# Mutating a minibinder against ribonuclease VapC

The binder covered a largely helical surface of ribonuclease VapC from Candidatus Woesearchaeota archaeon, where acidic side chains lay among hydrophobic ones. Every structure and binding outcome here was predicted by computation, and none was measured.

Target sequence: MAVLDSSFVIDVLRNYKPALELLEQIERHETIFVTAITIMELWEGALKDKMPEHEKKVVEDFLGATNILNFDMRAAKRTAEINHELSRTPIEPEDAMIAGITFVQGETLVTRDQDFAMIPGLKVLKY

Starting binder, 63 residues: MTGEELRAVHAALPLDQKAELRRWARENLGSPVSVQVMRAVRRYAEDPDFAEEVRRRGRALAQ

Computed backbone of the complex, before any changes:
Amino acid sequence: MAVLDSSFVIDVLRNYKPALELLEQIERHETIFVTAITIMELWEGALKDKMPEHEKKVVEDFLGATNILNFDMRAAKRTAEINHELSRTPIEPEDAMIAGITFVQGETLVTRDQDFAMIPGLKVLKY
Amino acid sequence: MTGEELRAVHAALPLDQKAELRRWARENLGSPVSVQVMRAVRRYAEDPDFAEEVRRRGRALAQ
Repeated sequence: MAVLDSSFVIDVLRNYKPALELLEQIERHETIFVTAITIMELWEGALKDKMPEHEKKVVEDFLGATNILNFDMRAAKRTAEINHELSRTPIEPEDAMIAGITFVQGETLVTRDQDFAMIPGLKVLKY
Repeated sequence: MTGEELRAVHAALPLDQKAELRRWARENLGSPVSVQVMRAVRRYAEDPDFAEEVRRRGRALAQ
């Protein structure tokens, strides 16, 4: 199973070819997931768009094609542990939450952000 | 329609119509096909003429 972070999903929605090709490869062999945190970020972007109602449909169409991972108690505890472990070089709160969700599921995070590689035990696929 | 409603509509379709929507999405909208299928499902739900064409072409392919 593969968890797509917000930057990857945005690249897919913008038709960035390396992201499109990687998603096609992943879908052949794995179920794809997004976190509730990524959904929040996509929806915030849609609300700020020049054409919010159109952008909401774009996001909803994408969400129809993926499975969703929620931010539950296990993810919340792991996120706090990640923040504690990285206190000298903190990452964005939303990224820590995405990492926490991905970690407790034992899954691989697909991202362009090198900061996730600093999290011990997190499986990361960079593109 | 929400992504959850789109997924439910798609799941309820007969296999021949699912196959036609996937083929139409690939030919007309491109990659990634999973996302483009949801766009096709939205159109199926909102455009009766398109829905009828999907049903007609799905039956033709099943022969």

The binder's first helix lay near target E60, D61, G64 and T66, a loop passed target L20, L23 and E24, and its third helix faced target E27, D61, F62 and A65. Each trial mutated the best design so far and was compared with it.

## Trial 1: T to H at position 2, V to I at position 35

Binder T2, in the opening loop, grazed target E60, while V35, in the third helix, rested against target F62. With both mutated, predicted binding stayed about level. H2 hydrogen-bonded to E60, but I35 reached no new partner. Neither mutation was kept.

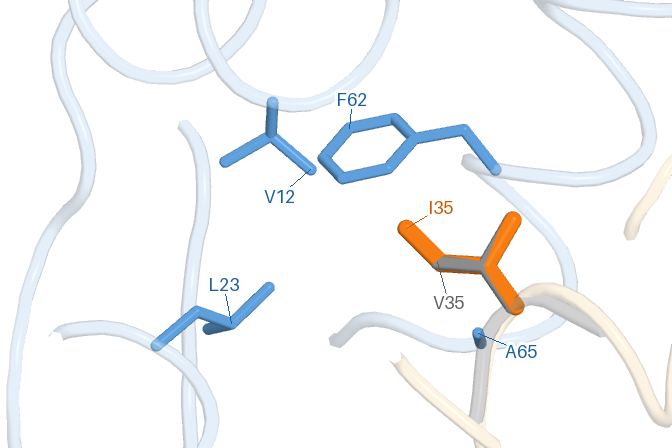
V to I at position 35 near target V12, L23, F62 and A65, with the old side chain gray, the new one orange and target residues blue. These views use one predicted model apiece and draw its polar contacts as dashes; some don't hold up in repeat predictions, and the text doesn't count them.

## Trial 2: V to W at position 35

Binder V35, beside target F62, next became tryptophan. This variant was predicted to be a far stronger binder and was carried forward. W35 spread across target V12, L13, L20, D61 and F62, so its broad ring probably covered hydrophobic surface beyond valine's reach. The binder's loop also rearranged its contacts, with S31 losing a hydrogen bond to target E24.

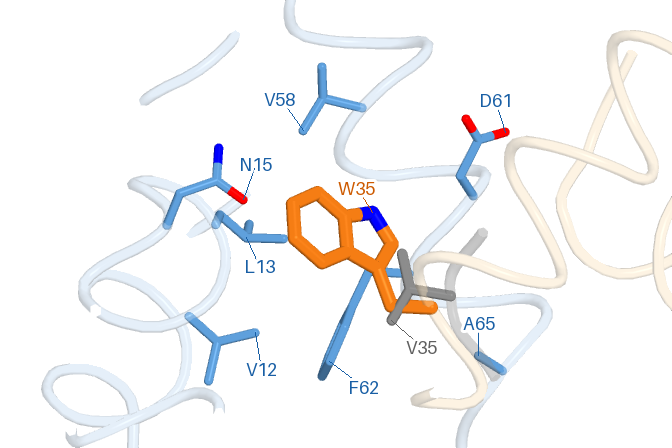
V to W at position 35, with target V12, L13, D61 and F62.

## Trial 3: S to Y at position 31

Binder S31, in the loop, now only brushed target E24. With tyrosine in place, the binder plausibly bound about the same, according to the prediction. Y31 lay against target L20 and E21, but this added contact brought no clear benefit, and serine stayed.

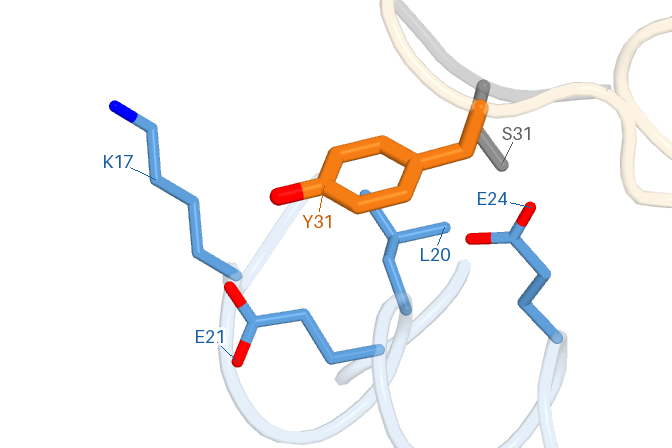
S to Y at position 31, with target L20, E21 and E24.

## Trial 4: R to Q at position 7, V to A at position 33

Binder R7, in the first helix, hydrogen-bonded to the backbone of target G64 and T66. V33, in the loop, nestled against target L23, E24 and E27. The double mutant looked like a step backward in predicted binding and was dropped. Q7 and A33 both made only faint contact, and binder W35 lost target D61. Either shorter side chain could have been responsible.

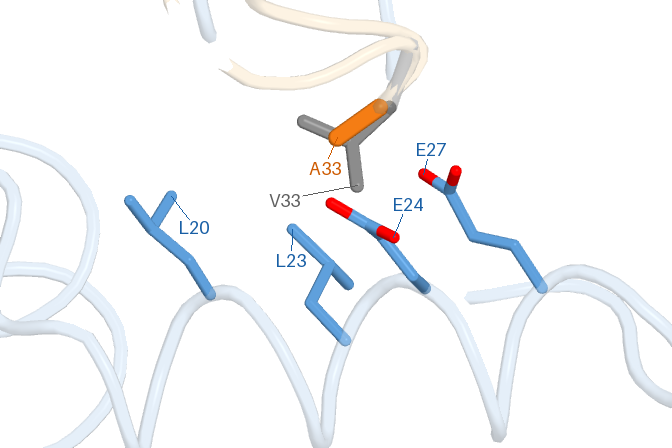
V to A at position 33, with target L23, E24 and E27.

## Trial 5: W to M at position 35

Binder W35 spanned target V12, L13, L20, D61 and F62. With methionine, predicted binding went down, so tryptophan stayed. M35 kept V12, L13 and F62 but lost L20 and D61. A slender, flexible chain apparently could not cover the same area as the ring.

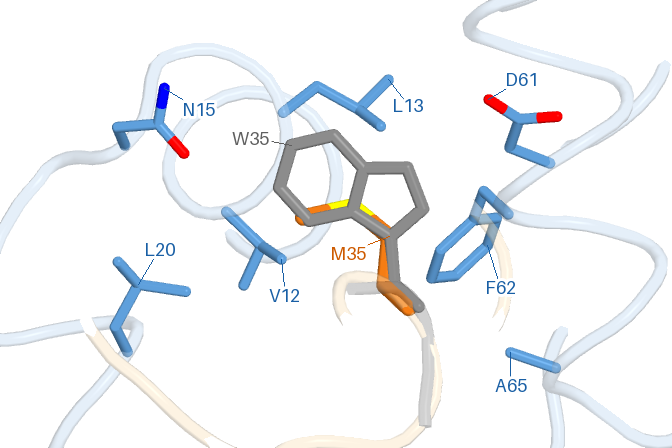
W to M at position 35, with target V12, L13, L20, D61 and F62.

## Trial 6: S to N at position 31

Binder S31 had only glancing contact with target E24. The asparagine variant was a weaker binder in the model and was set aside. N31 sat more closely against E24, and the contacts did not explain the decline.

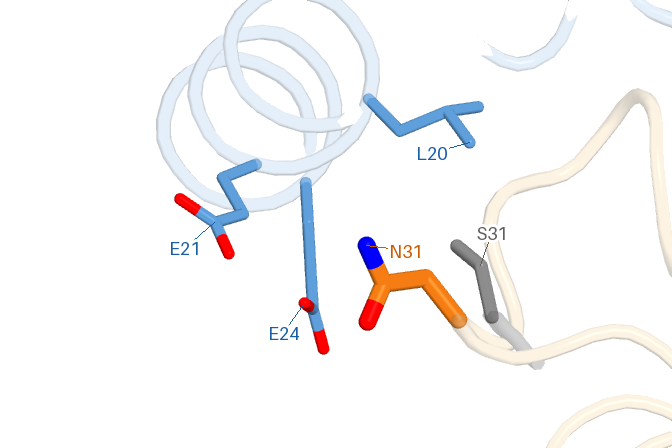
S to N at position 31, with target L20, E21 and E24.

## Trial 7: W to L at position 35

Binder W35 linked the target's V12, L13 and L20 region with D61 and F62. With leucine in its place, the binder was expected to bind less well, and tryptophan again stayed. L35 retained only D61 and F62, and binder V33 lost its packing against target L23, E24 and E27. Together with the methionine result, this suggested that size and shape mattered beyond hydrophobicity.

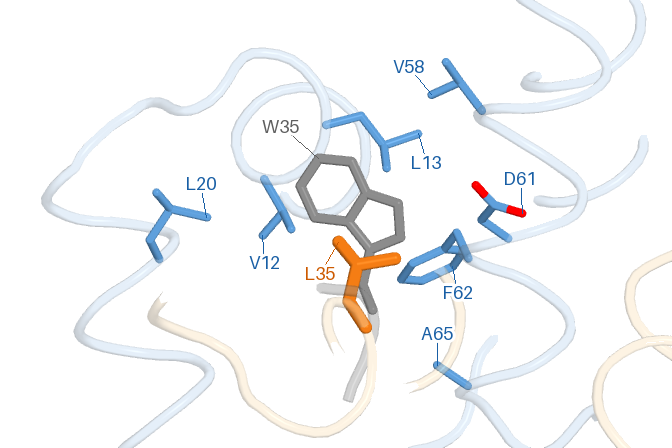
W to L at position 35, with target V12, L13, L20, D61 and F62.

## Trial 8: S to Y at position 31, Q to M at position 36

Binder S31 skimmed target E24, and Q36, in the third helix, hydrogen-bonded to target N15. The pair looked like an improvement in predicted binding, and both mutations were carried forward. Y31 met target L20 and E21, while M36 traded the hydrogen bond for hydrophobic contact with L20. Since tyrosine alone had made little difference, the gain probably needed methionine, either by itself or working with Y31.

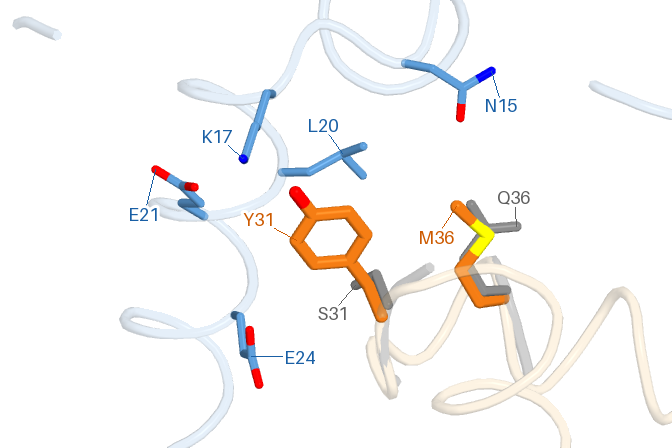
S to Y at position 31 and Q to M at position 36, with target N15, L20 and E21.

## Trial 9: R to Y at position 39

Binder R39, in the third helix, lay against target D61. With tyrosine, predicted binding fell sharply, and arginine stayed. Y39 hardly reached D61, and binder W35 lost target L20. A long, positive side chain probably suited this acidic spot better than a neutral ring.

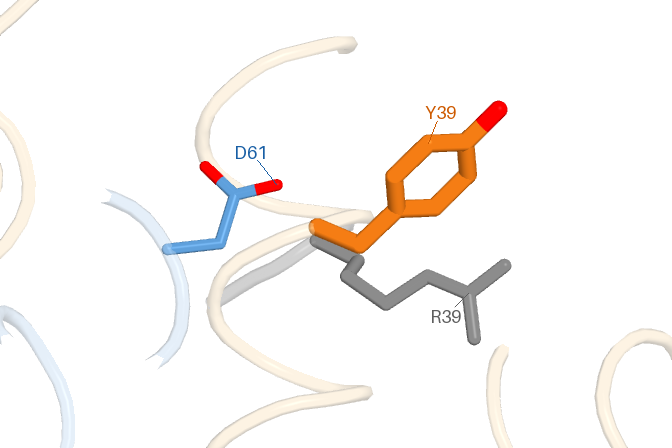
R to Y at position 39, with target D61.

## Trial 10: L to F at position 6

Binder L6, in the first helix, also leaned on target D61. The phenylalanine variant was predicted to be a much weaker binder and was discarded. Although larger, F6 made only slight contact with D61, and binder W35 again lost target L20. The rigid ring may have fitted poorly and shifted the binder.

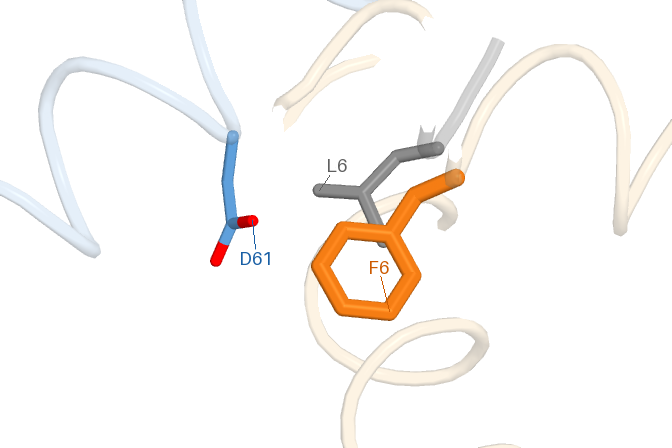
L to F at position 6, with target D61.

## Trial 11: T to L at position 2

Binder T2 was just within reach of target E60. With leucine there, the model suggested poorer binding, so threonine stayed. L2 remained at the fringe of E60, and binder R7 gained packing against target G64. Neither observation explained the loss.

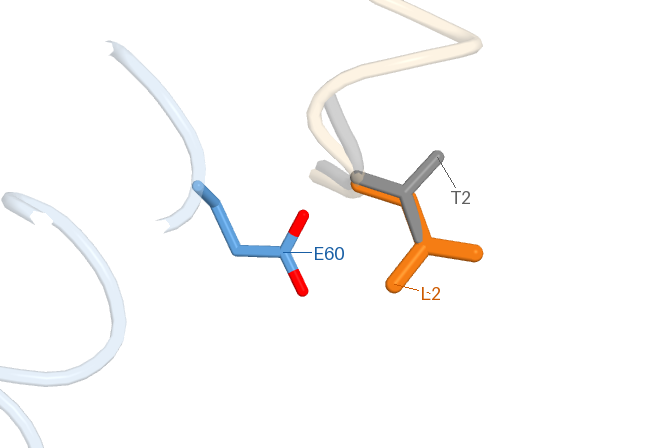
T to L at position 2, with target E60.

## Trial 12: G to P at position 3

Binder G3, in the first helix, hydrogen-bonded through its backbone to target E60. The proline mutant looked like a large step backward in predicted binding and was dropped. P3 pressed against target E60 and L63, but the hydrogen bond was gone. Proline has no backbone NH to donate, a likely reason for the loss.

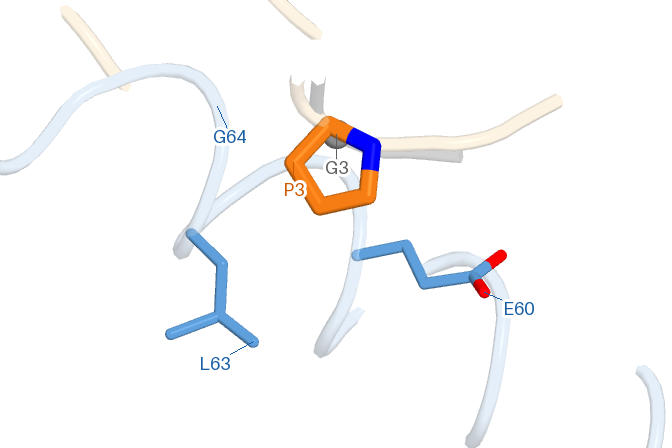
G to P at position 3, with target E60, L63 and G64.

## Trial 13: R to Q at position 7

Binder R7 hydrogen-bonded to the backbone of target G64 and T66. With glutamine alone, predicted binding stayed put, and arginine was retained. Q7 kept the bond to G64, which apparently sufficed. This pointed toward alanine at position 33 as the problem in trial 4, although that trial had used an earlier design.

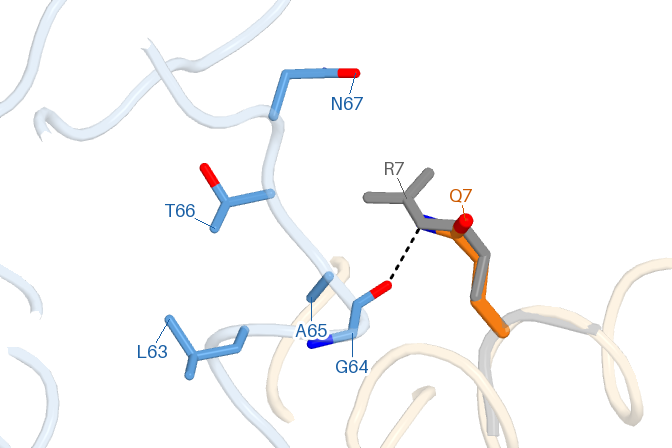
R to Q at position 7, with target G64 and T66.

## Trial 14: M to F at position 1, R to Y at position 7

Binder M1, in the opening loop, brushed target E60, while R7 held the backbone of target G64 and T66. This variant was computed to be a weaker binder and was not kept. F1 stayed peripheral, and Y7 only grazed G64. Losing the backbone hydrogen bonds was a plausible cause, but neither mutation was tested alone.

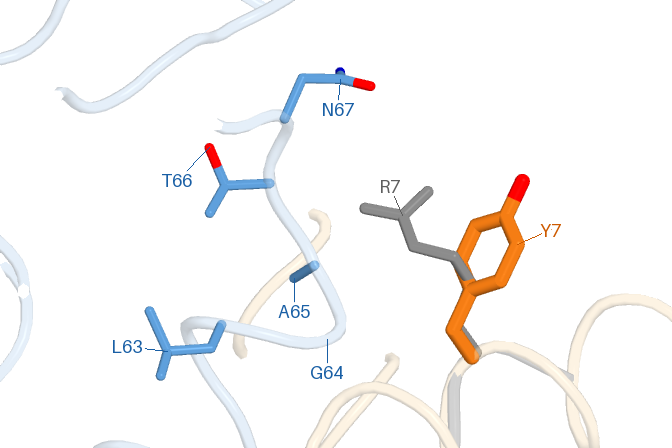
R to Y at position 7, with target G64 and T66.

## Trial 15: R to M at position 39

Binder R39 rested against target D61. With methionine in place, the binder was expected to bind far worse, and arginine stayed. The variant could not be placed reliably on the target, so its contacts were unknown. Both neutral replacements had fared badly, suggesting that positive charge mattered here.

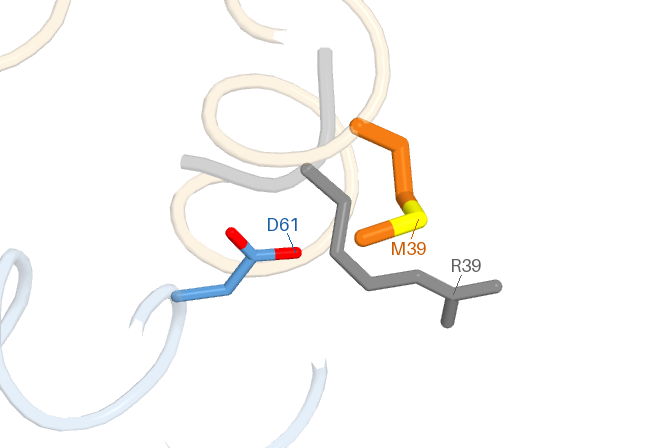
R to M at position 39, with the variant laid onto the earlier design's pose beside target D61.

## Trial 16: P to D at position 32

Binder P32, in the loop, sat against target E24. The aspartate mutant looked like an improvement in predicted binding and was carried forward. D32 placed a negative charge near the negative E24, which would normally be unfavorable, so the contacts did not explain the gain. Removing proline may have freed the loop, but that was untested.

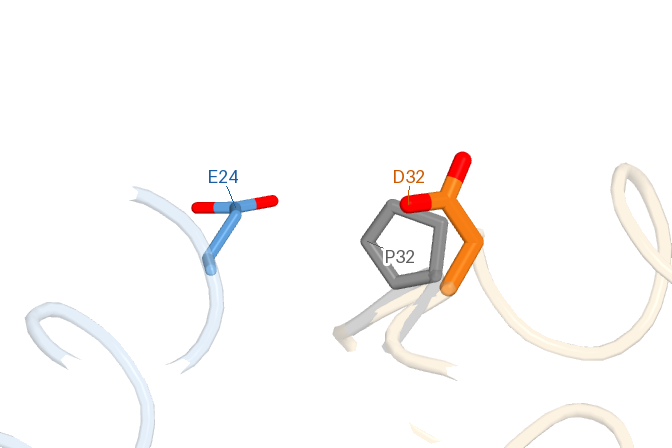
P to D at position 32, with target E24.

## Trial 17: T to R at position 2, R to V at position 42

Binder T2 grazed target E60. R42, in the third helix, formed a salt bridge with target D61 and lay against the likewise positive K57. With both mutated, predicted binding went down, and the pair was dropped. R2 formed its own bridge to D61, also near K57, while V42 merely touched D61. Binder E46 gained a bridge to K57, but binder G3 lost its hydrogen bond and W35 lost target L20. These losses may have outweighed the gains, though neither mutation could be singled out.

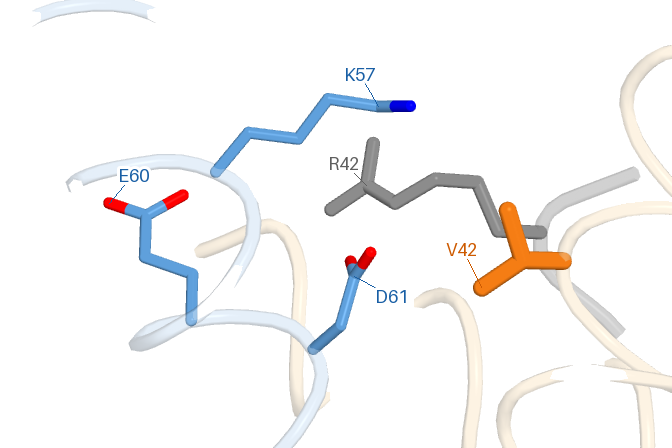
R to V at position 42, with target K57, E60 and D61.

## The final design

The best design came from trial 16 and carried S to Y at position 31, P to D at position 32, V to W at position 35 and Q to M at position 36. It was predicted to bind far better than the start, with a confidently modelled interface.

Final binder: MTGEELRAVHAALPLDQKAELRRWARENLGYDVSWMVMRAVRRYAEDPDFAEEVRRRGRALAQ

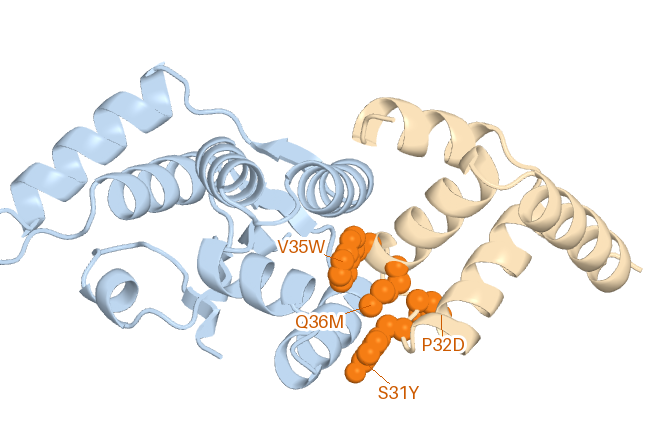
The whole final complex, with the target pale blue, the binder pale orange and side chains differing from the start as orange spheres.

## What this target wants from a binder

The predictions favored a large aromatic side chain, tryptophan, at binder position 35, covering target V12, L13, L20 and F62. They also favored M36 together with Y31 around target L20, aspartate over proline at position 32, and probably valine over alanine at position 33.

Beside target D61, they favored leucine at binder position 6 and arginine at 39, with R42 supplying a salt bridge whose separate value was untested. Position 3 appeared to need a backbone NH for target E60, and position 7 accepted arginine or glutamine bonded to the backbone of target G64.

The changes to avoid were smaller side chains at binder position 35, neutral ones at 39, phenylalanine at 6, proline at 3, asparagine at 31 and leucine at 2.